Mutating a minibinder against a DUF192 domain-containing protein

The target is a DUF192 domain-containing protein from the Parcubacteria group.

Target sequence: MKWIWIILIMAGMFGFGYLFENKETKIADMQNLAGTYKIRGVPIDIEIADTDKERIKGLSGRKNLEENEGLLFVFDTEGYHGIWMKDMNFNIDIAWLDKNKKIIHIEKNVSPKTYPKVFYAFEEEKPILSLYVLETKSDFFEKANIKVGDLFEF

Starting binder: SEEEREEFFDAMVDAFFRVTDVDKIRSREDVERALRLIRIPNSGFPPTEEDKRELVEAAWERLQEERAAQ

Predicted structure:
């Protein structure tokens, strides 16, 4: 059933007291940070990895994810972004997104035991450029009925 | 560590052959351009500029070996 999803929604302190001059713009910028988002109406709490250090760390060493948690890799340029399961402790679902934030490829139930295999986005055996990668706990994509072609607005 | 470096190098060279149209690769510069699109962002191993140059050589040498075996 559901218990209240009282998840740590706010990612911490951003120094709000220093940036009040353009509140609407600042709020829009802050929405690109960690927070709660929706995919197909299903809530998901997203952490952002948009620096080299954050991306290199990924989810490695973490003991678990909650069912509605995810990590979004954000890149400066399109590329063939490979994901592997080095130092991972649980299965994940992975989605690659293009520059328009459309899901172009999905891998479900990726196990830590697949390391050192690297997963990439392909369409009918052709590699596809991506600008974002979303990682969630396994089964999230199936429960949310997420498919290739869906748009994730963040 | 040297083990982590070897794993990263193997993965990058394998990716080069998986995502690159190698019939269009005519030079080390072509290899370098192809490798710039290939990333393993969660690798745990940030490559140095020397590592990047060595990756180009590794992918080029493997391509030459495969071409010679055909």
């Amino acid at each position: 059933m559901k218990w209240i999803w009282i998840i740590l929604i706010m990612a911490g302190m951003f120094g709000f007291g220093y940036l009040f001059e353009n509140k609407e713009t600042k709020i829009a910028d802050m929405q690109n940070l960690a927070g709660t988002y929706k995919i197909r109406g299903v809530p998901i709490d997203i952490e952002i990895a948009d620096t080299d250090k954050e991306r290199i760390k990924g989810l490695s060493g973490r003991k678990n994810l909650e069912e509605n948690e995810g990590l979004l890799f954000v890149f400066d340029t399109e590329g063939y972004h490979g994901i592997w399961m080095k130092d991972m402790n649980f299965n994940i679902d992975i989605a690659w997104l293009d520059k328009n934030k459309k899901i172009i490829h999905i891998e479900k139930n990726v196990s830590p035991k697949t390391y050192p295999k690297v997963f990439y986005a392909f369409e009918e055996e052709k590699p596809i450029l991506s600008l974002y990668v979303l990682e969630t706990k396994s089964d999230f994509f199936e429960k949310a009925n997420i498919k290739v072609g869906d748009l994730f607005e963040f | 560590s040297e083990e982590e470096r070897e794993e990263f190098f193997d993965a990058m060279v394998d990716a080069f052959f998986r995502v690159t149209d190698v019939d269009k690769i005519r030079s080390r510069e072509d290899v370098e351009r192809a490798l710039r699109l290939i990333r393993i962002p969660n690798s745990g191993f940030p490559p140095t500029e020397e590592d990047k140059r060595e990756l180009v050589e590794a992918a080029w040498e493997r391509l030459q070996e495969e071409r010679a075996a055909q």

All structures and binding effects here are computed predictions that only experiments could confirm.

1. The first design combines A11F and L37Y. Binder A11 rests on target W84, while L37 contacts target Y80 through both side chain and backbone. The predicted effect is strongly negative. F11 reaches further, to target P116 and V118, but binder E4 and E7 lose bonds to target K86 and Y115, so the added bulk may displace the first helix. The starting binder stays the parent sequence, which changes only when a design improves on it.

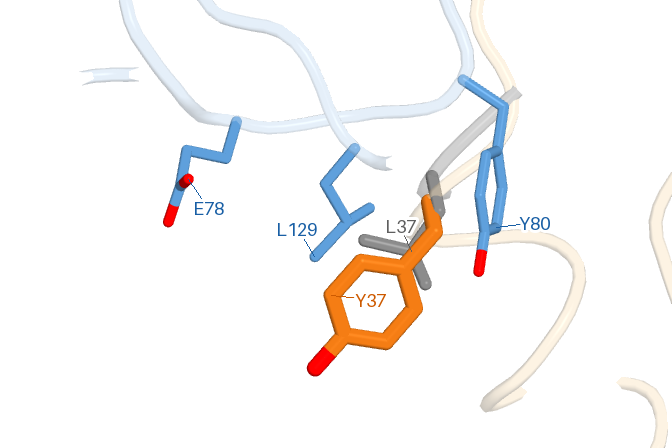
L37Y near target E78, Y80 and L129, with the old side chain gray, the new one orange and target residues blue. Dashes in these pictures mark polar contacts in a single prediction; the text follows the consensus of the predictions, so the two can differ.

2. Next come A11S, R18E and N42S. Binder A11 touches target W84, R18 hydrogen-bonds to the target V118 backbone, and N42 bonds to W84 while lying against target F73 and I83. The design is predicted to bind far more weakly. All those contacts disappear, so the loss probably has several sources.

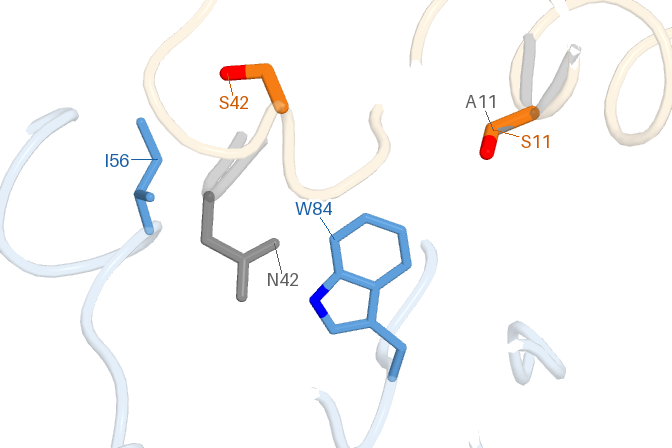
N42S and A11S with target I56 and W84, the old binder superimposed on the new pose.

3. R39Q, P41G and F45Y alter the binder's strand and loop. R39 hydrogen-bonds to target T77, E78 and H81, P41 sits against target R55, F75 and I83, and F45 grazes target I56. Predicted affinity is essentially unchanged. Q39 and G41 both pair with the target G82 backbone, suggesting that main-chain pairing matters more here than the original side chains.

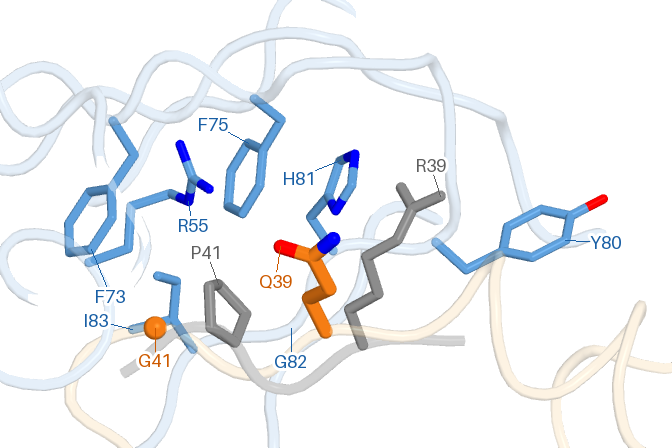
R39Q and P41G among target R55, F75, H81 and G82.

4. This design carries I40N, N42L and G44V. Binder I40 nestles against target W84 and V118, N42 bonds to the W84 backbone, and G44 skims target I56. The combination is expected to reduce affinity sharply. The pose shifts, N40 trades nonpolar packing for a hydrogen bond to target Y120, and L42 merely leans on W84. Swapping polar and nonpolar character probably suits neither site.

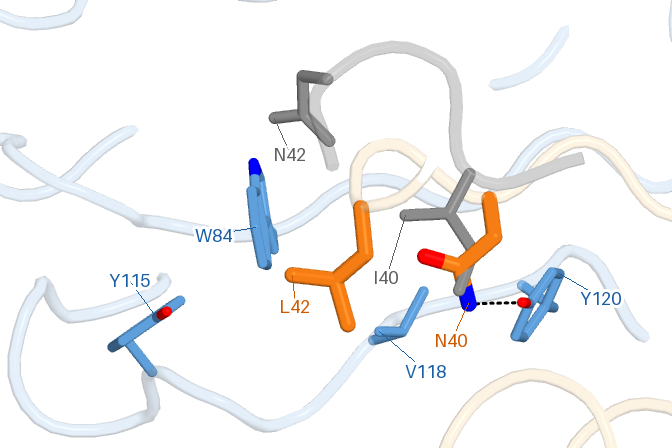
N42L and I40N near target W84, V118 and Y120, with the old binder overlaid on the new pose.

5. A15Y, I38V and P41K replace an alanine touching target Y120, an isoleucine brushing target Y80 and Y120, and the proline beside target R55. The predicted effect is negative. Y15 gains hydrogen bonds to the target Y80 and G82 backbones, but binder R18 and R39 lose some of theirs. K41 also puts a positive charge near R55, which is likely repulsive.

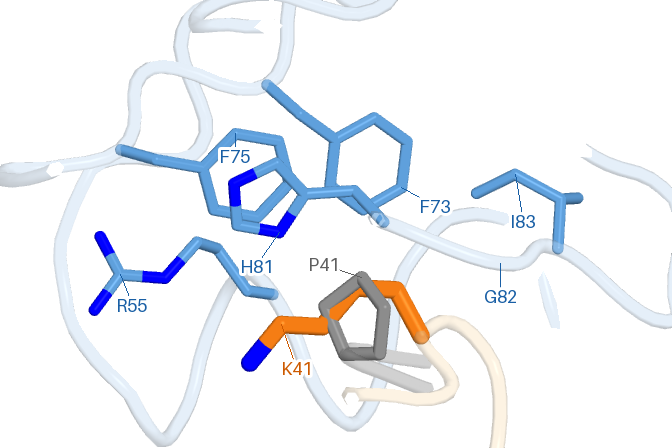
P41K beside target R55, F73 and F75.

6. R39Y and I40P change the binder's strand, where R39 bonds to target T77, E78 and H81 and I40 contacts target W84 and V118. Binding is predicted to be much weaker, and no reliable pose emerges. Proline lacks an amide hydrogen and restricts the backbone, so it may distort the strand.

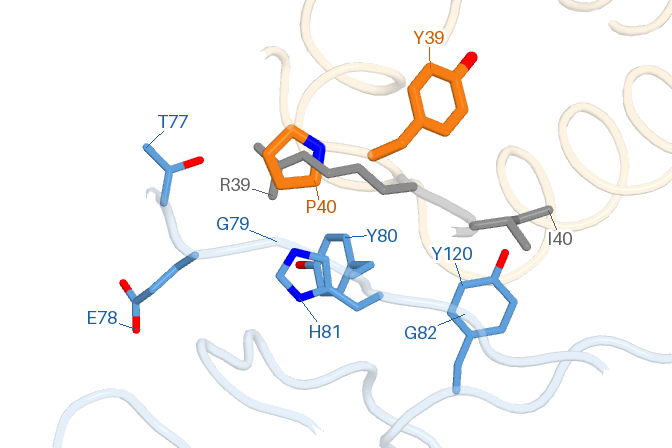
R39Y and I40P near target H81, G82 and Y120, with the variant placed on the earlier pose.

7. Here the mutations are A11P, L37M and P41H, at residues touching target W84, target Y80, and target R55, F75 and I83, respectively. Affinity is expected to stay about level. P11 and M37 keep the old contacts, while H41 fits against target F73, F75 and I83 and bonds to target H81. Binder E4 loses target K86 as E7 picks it up, so gains and losses may cancel.

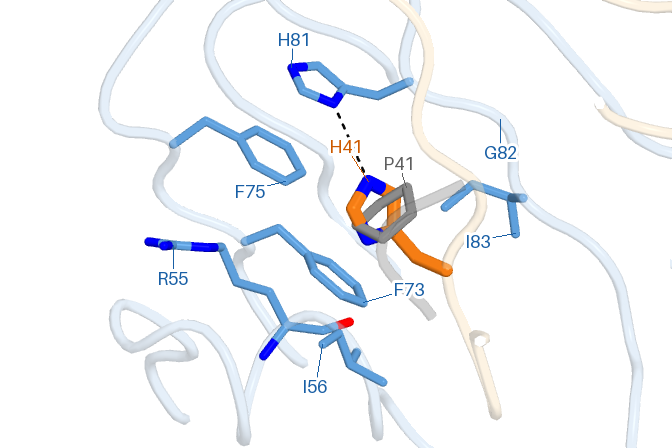
P41H among target R55, F73, F75, H81 and I83.

8. F8M, A15D and P46L come next. Binder F8 and P46 only brush target W84 and I56, while A15 rests on target Y120. This design is predicted to bind more weakly. D15 hydrogen-bonds to Y120, and L46 reaches target D52 and I56. Partly burying a carboxylate beside target V118 may cost more than these contacts return.

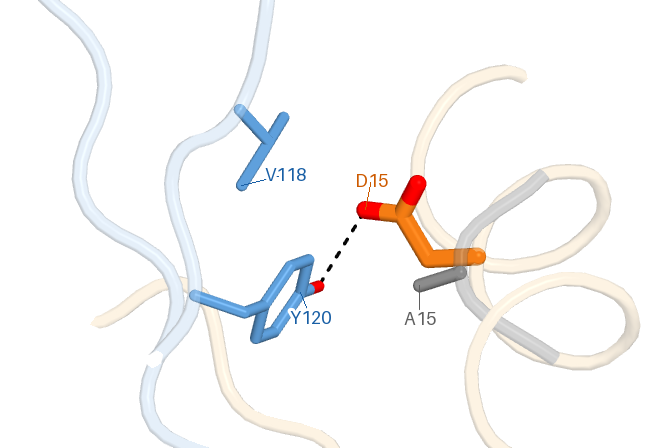
A15D next to target V118 and Y120.

9. I38F, R39F and S43Y introduce aromatic rings. Binder I38 grazes target Y80 and Y120, R39 bonds around target H81, and S43 touches target W84. The predicted effect is very negative. Without a dependable pose, crowding along the strand is only a guess.

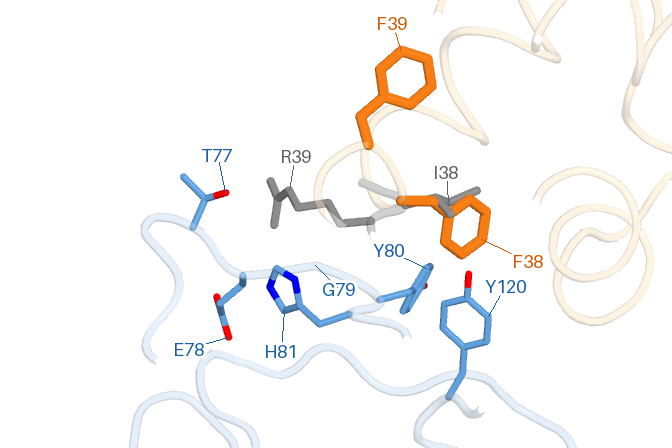
R39F and I38F near target Y80, H81 and Y120.

10. R39Y returns with E4D and F45L. Besides R39's bonds to target T77, E78 and H81, this involves E4's salt bridge to target K86 and F45's light touch on target I56. The set is expected to reduce affinity. D4 keeps the bridge and Y39 the backbone pairing, but the side-chain hydrogen bonds at 39 vanish, and binder N42 leaves target F73 and I83. Since a pose survives, I40P looks the likelier disruptor in design 6.

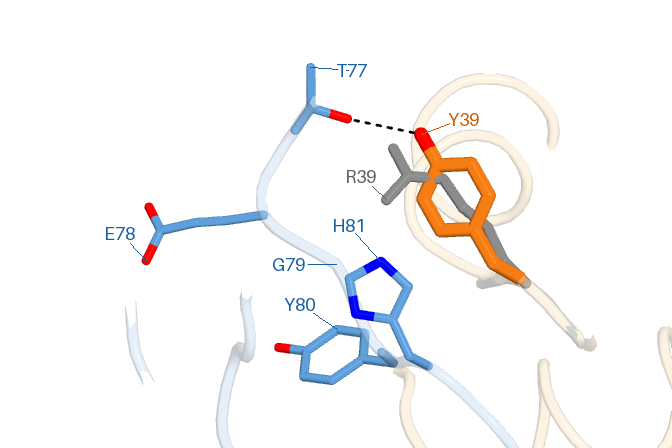
R39Y alongside target T77, E78, Y80 and H81.

11. R39S and P41G shrink the arginine that reaches target T77, E78 and H81 and the proline lying on target R55, F75 and I83. The binder is predicted to bind more tightly, and this becomes the parent sequence. S39 keeps the H81 hydrogen bond, G41 pairs with the target G82 and W84 backbones, and binder N42 gains bonds to the target R55 and L59 backbones. Smaller residues may let the strand settle more snugly. Design 3 also had G41, without a predicted gain, so glycine alone may be insufficient.

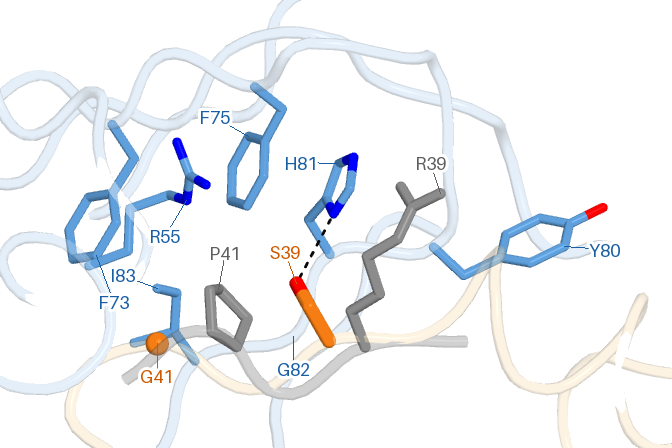
R39S and P41G with target Y80, H81, G82 and I83.

12. R18I and I38F are tried on the new parent, where R18 bonds to the target V118 backbone and touches target F122, and I38 skims target Y80 and Y120. The predicted effect is negative. F38 gains packing on Y80, but I18 hardly reaches F122 and cannot make arginine's hydrogen bond, a plausible cause.

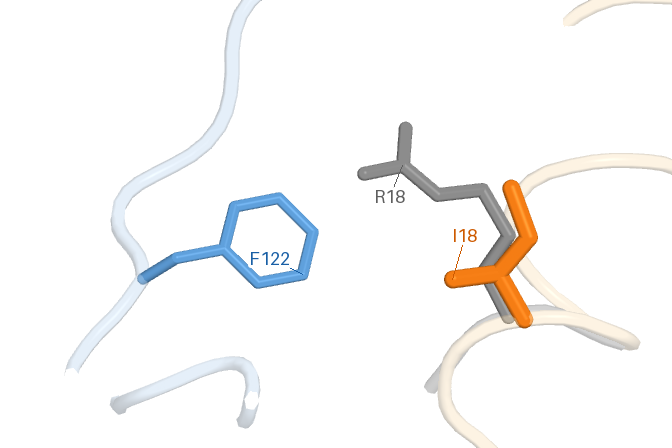
R18I near target F122, with the old binder overlaid on the new pose.

13. This design combines F8M, S39A and I40Q. Binder F8 brushes target W84, S39 bonds to target H81, and I40 contacts target W84 and V118. A large drop in affinity is expected. A39 loses the H81 bond, and Q40, like N40 earlier, abandons the nonpolar patch for a bond to target Y120. That exchange again looks unfavorable.

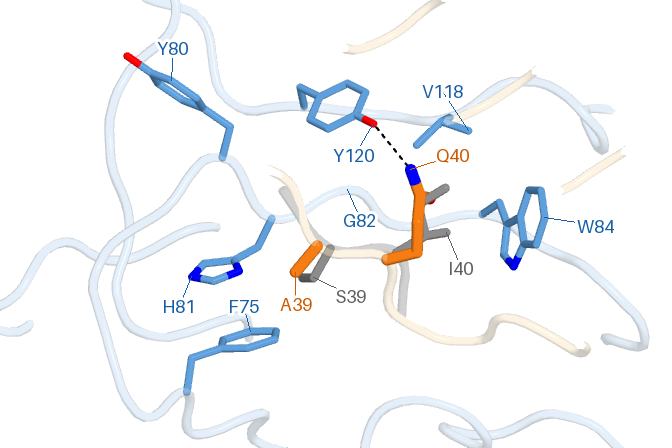
S39A and I40Q near target H81, W84, V118 and Y120.

14. A15G, N42Q and A58L follow. Binder A15 touches target Y120, A58 has no steady target contact, and N42 now bonds to target R55, L59, S60, W84 and E135. Together they are expected to enhance affinity, and all three enter the parent sequence. Q42 keeps most of those bonds and adds packing on target G58 and F73. G15 withdraws from Y120 as binder R18 and V19 close on it, and L58 stays clear of the target. The longer amide may fit better, though its contribution is not isolated.

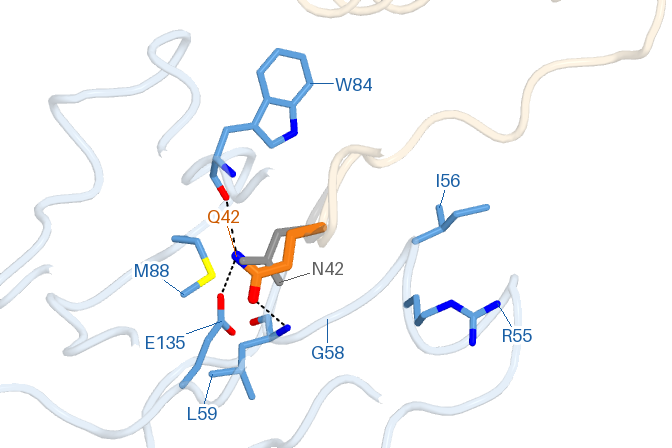
N42Q among target R55, G58, L59, W84 and E135.

15. G41L and P46V replace a glycine paired with the target G82 backbone and a proline grazing target I56. The predicted effect is neutral, so the parent stands. L41 fills space among target R55, F73, F75, I83 and V133, but binder I40 loses target V118 and E4 loses target K86, perhaps offsetting the extra packing.

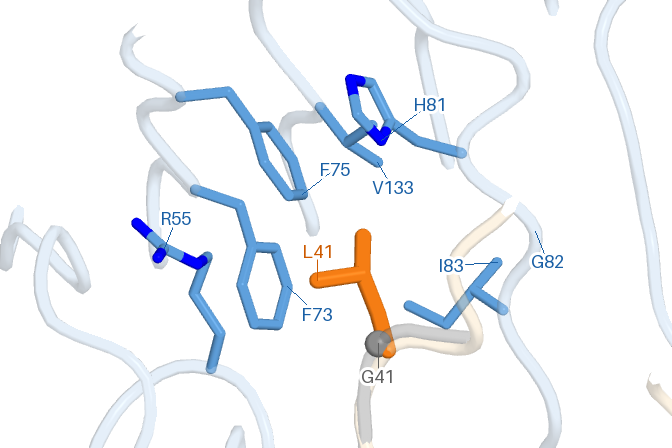
G41L among target R55, F73, F75, I83 and V133.

16. The mutations are E7Q, Q42M and S43N. Binder E7 bonds to target K86 and Y115, Q42 to target L59, W84 and E135, and S43 to target I56 and W84. Weaker binding is predicted. Q7 gives up the salt bridge and N43 the W84 bond. M42 packs widely but cannot reproduce the amide's hydrogen bonds, so lost polar contacts probably explain the decline.

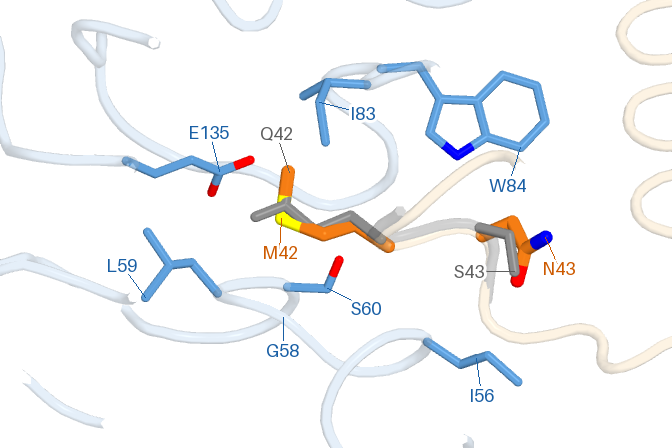
Q42M and S43N near target I56, L59, W84 and E135.

17. I40R, Q42M and S43G change the isoleucine on target W84 and V118, the glutamine bonded to target L59, W84 and E135, and the serine bonded to target I56 and W84. They are expected to reduce affinity greatly. The binder shifts, R40 finds no stable partner, M42 retains only target F73, and G43 scarcely makes contact. Losing neighboring anchors together likely unseats the segment.

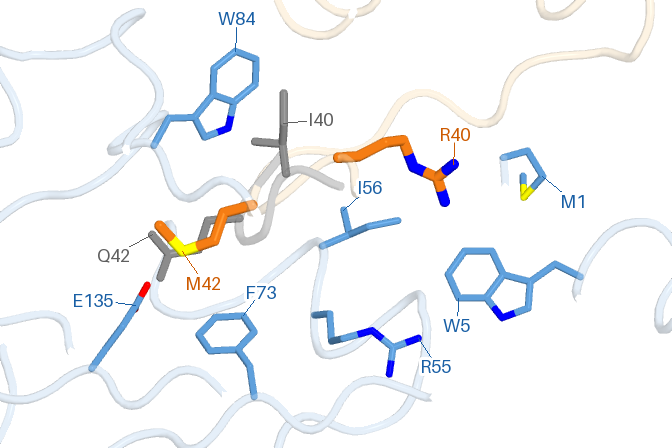
Q42M and I40R with target F73, W84 and E135.

18. L37Y, S39L and Q42A affect residues contacting target Y80, target H81, and target G58, L59, F73, W84 and E135, respectively. The predicted effect is strongly negative. Y37 adds packing on target L129 and L39 on target F75, and their backbone pairing holds. However, L39 cannot hydrogen-bond to H81 and A42 keeps only its main-chain bonds, suggesting that nonpolar contact compensates poorly.

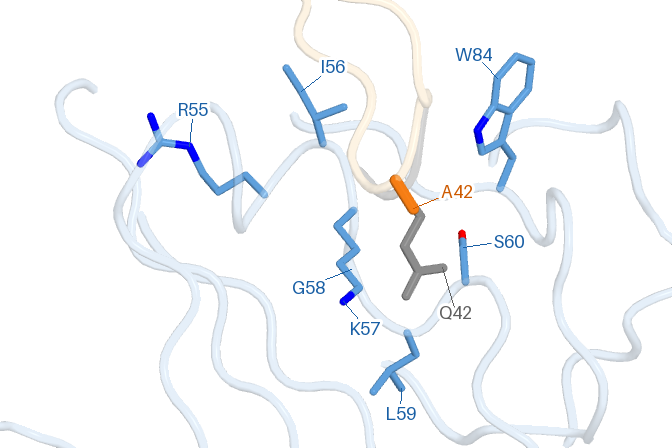
Q42A near target R55, G58, L59 and W84.

19. G41I and Q42Y enlarge the glycine paired with target G82 and the glutamine bonded to target R55, L59, W84 and E135. The design is predicted to bind more weakly. I41 contacts target F73, F75 and I83, and Y42 still bonds to E135, but the R55 and L59 bonds go, as do binder S43's bonds to target I56 and W84. The combined bulk may push the loop out of place.

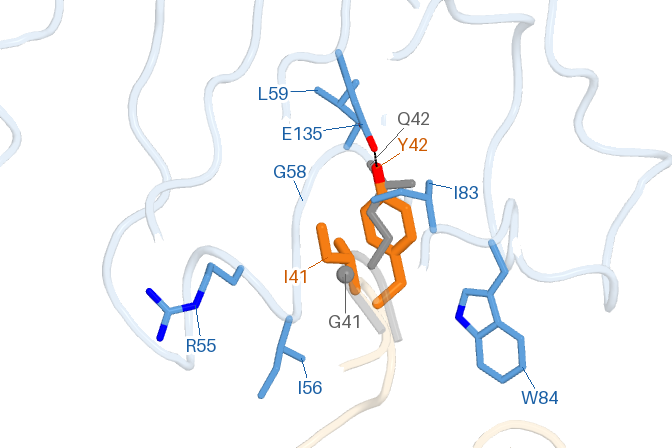
Q42Y and G41I near target R55, L59, I83, W84 and E135.

The best overall is design 14, carrying A15G, R39S, P41G, N42Q and A58L. It has a confidently modelled interface and is predicted to bind much more tightly than the starting binder.

Final binder: SEEEREEFFDAMVDGFFRVTDVDKIRSREDVERALRLISIGQSGFPPTEEDKRELVELAWERLQEERAAQ

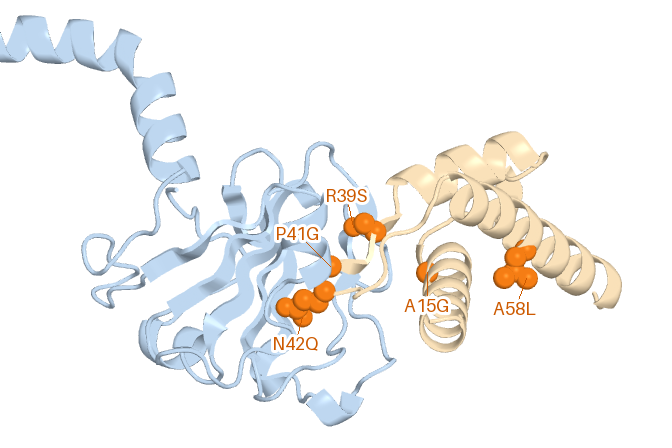
The final complex, with the target pale blue, the binder pale orange and the changed side chains as orange spheres.

The predictions favor a binder whose residues 37 to 41 pair with the target backbone at Y80 and G82, followed by a loop bonded to target R55, I56 and W84. Binder position 40 appears to need a nonpolar side chain such as isoleucine against target W84 and V118. Position 42 favors an amide, with glutamine reaching target L59, W84 and E135. At 39, a small serine bonded to target H81 does well beside G41, although 41 also tolerates histidine or leucine.

On the binder's first helix, the predictions favor small residues at 11 and 15, arginine at 18 for the target V118 backbone, and glutamates at 4 and 7 near target K86. They disfavor polar residues or proline at 40, aromatics at 37 to 39, lysine beside target R55, and trading the hydrogen bonds at 42 for packing. Because mutations were always tested in groups, these single-position preferences remain inferences.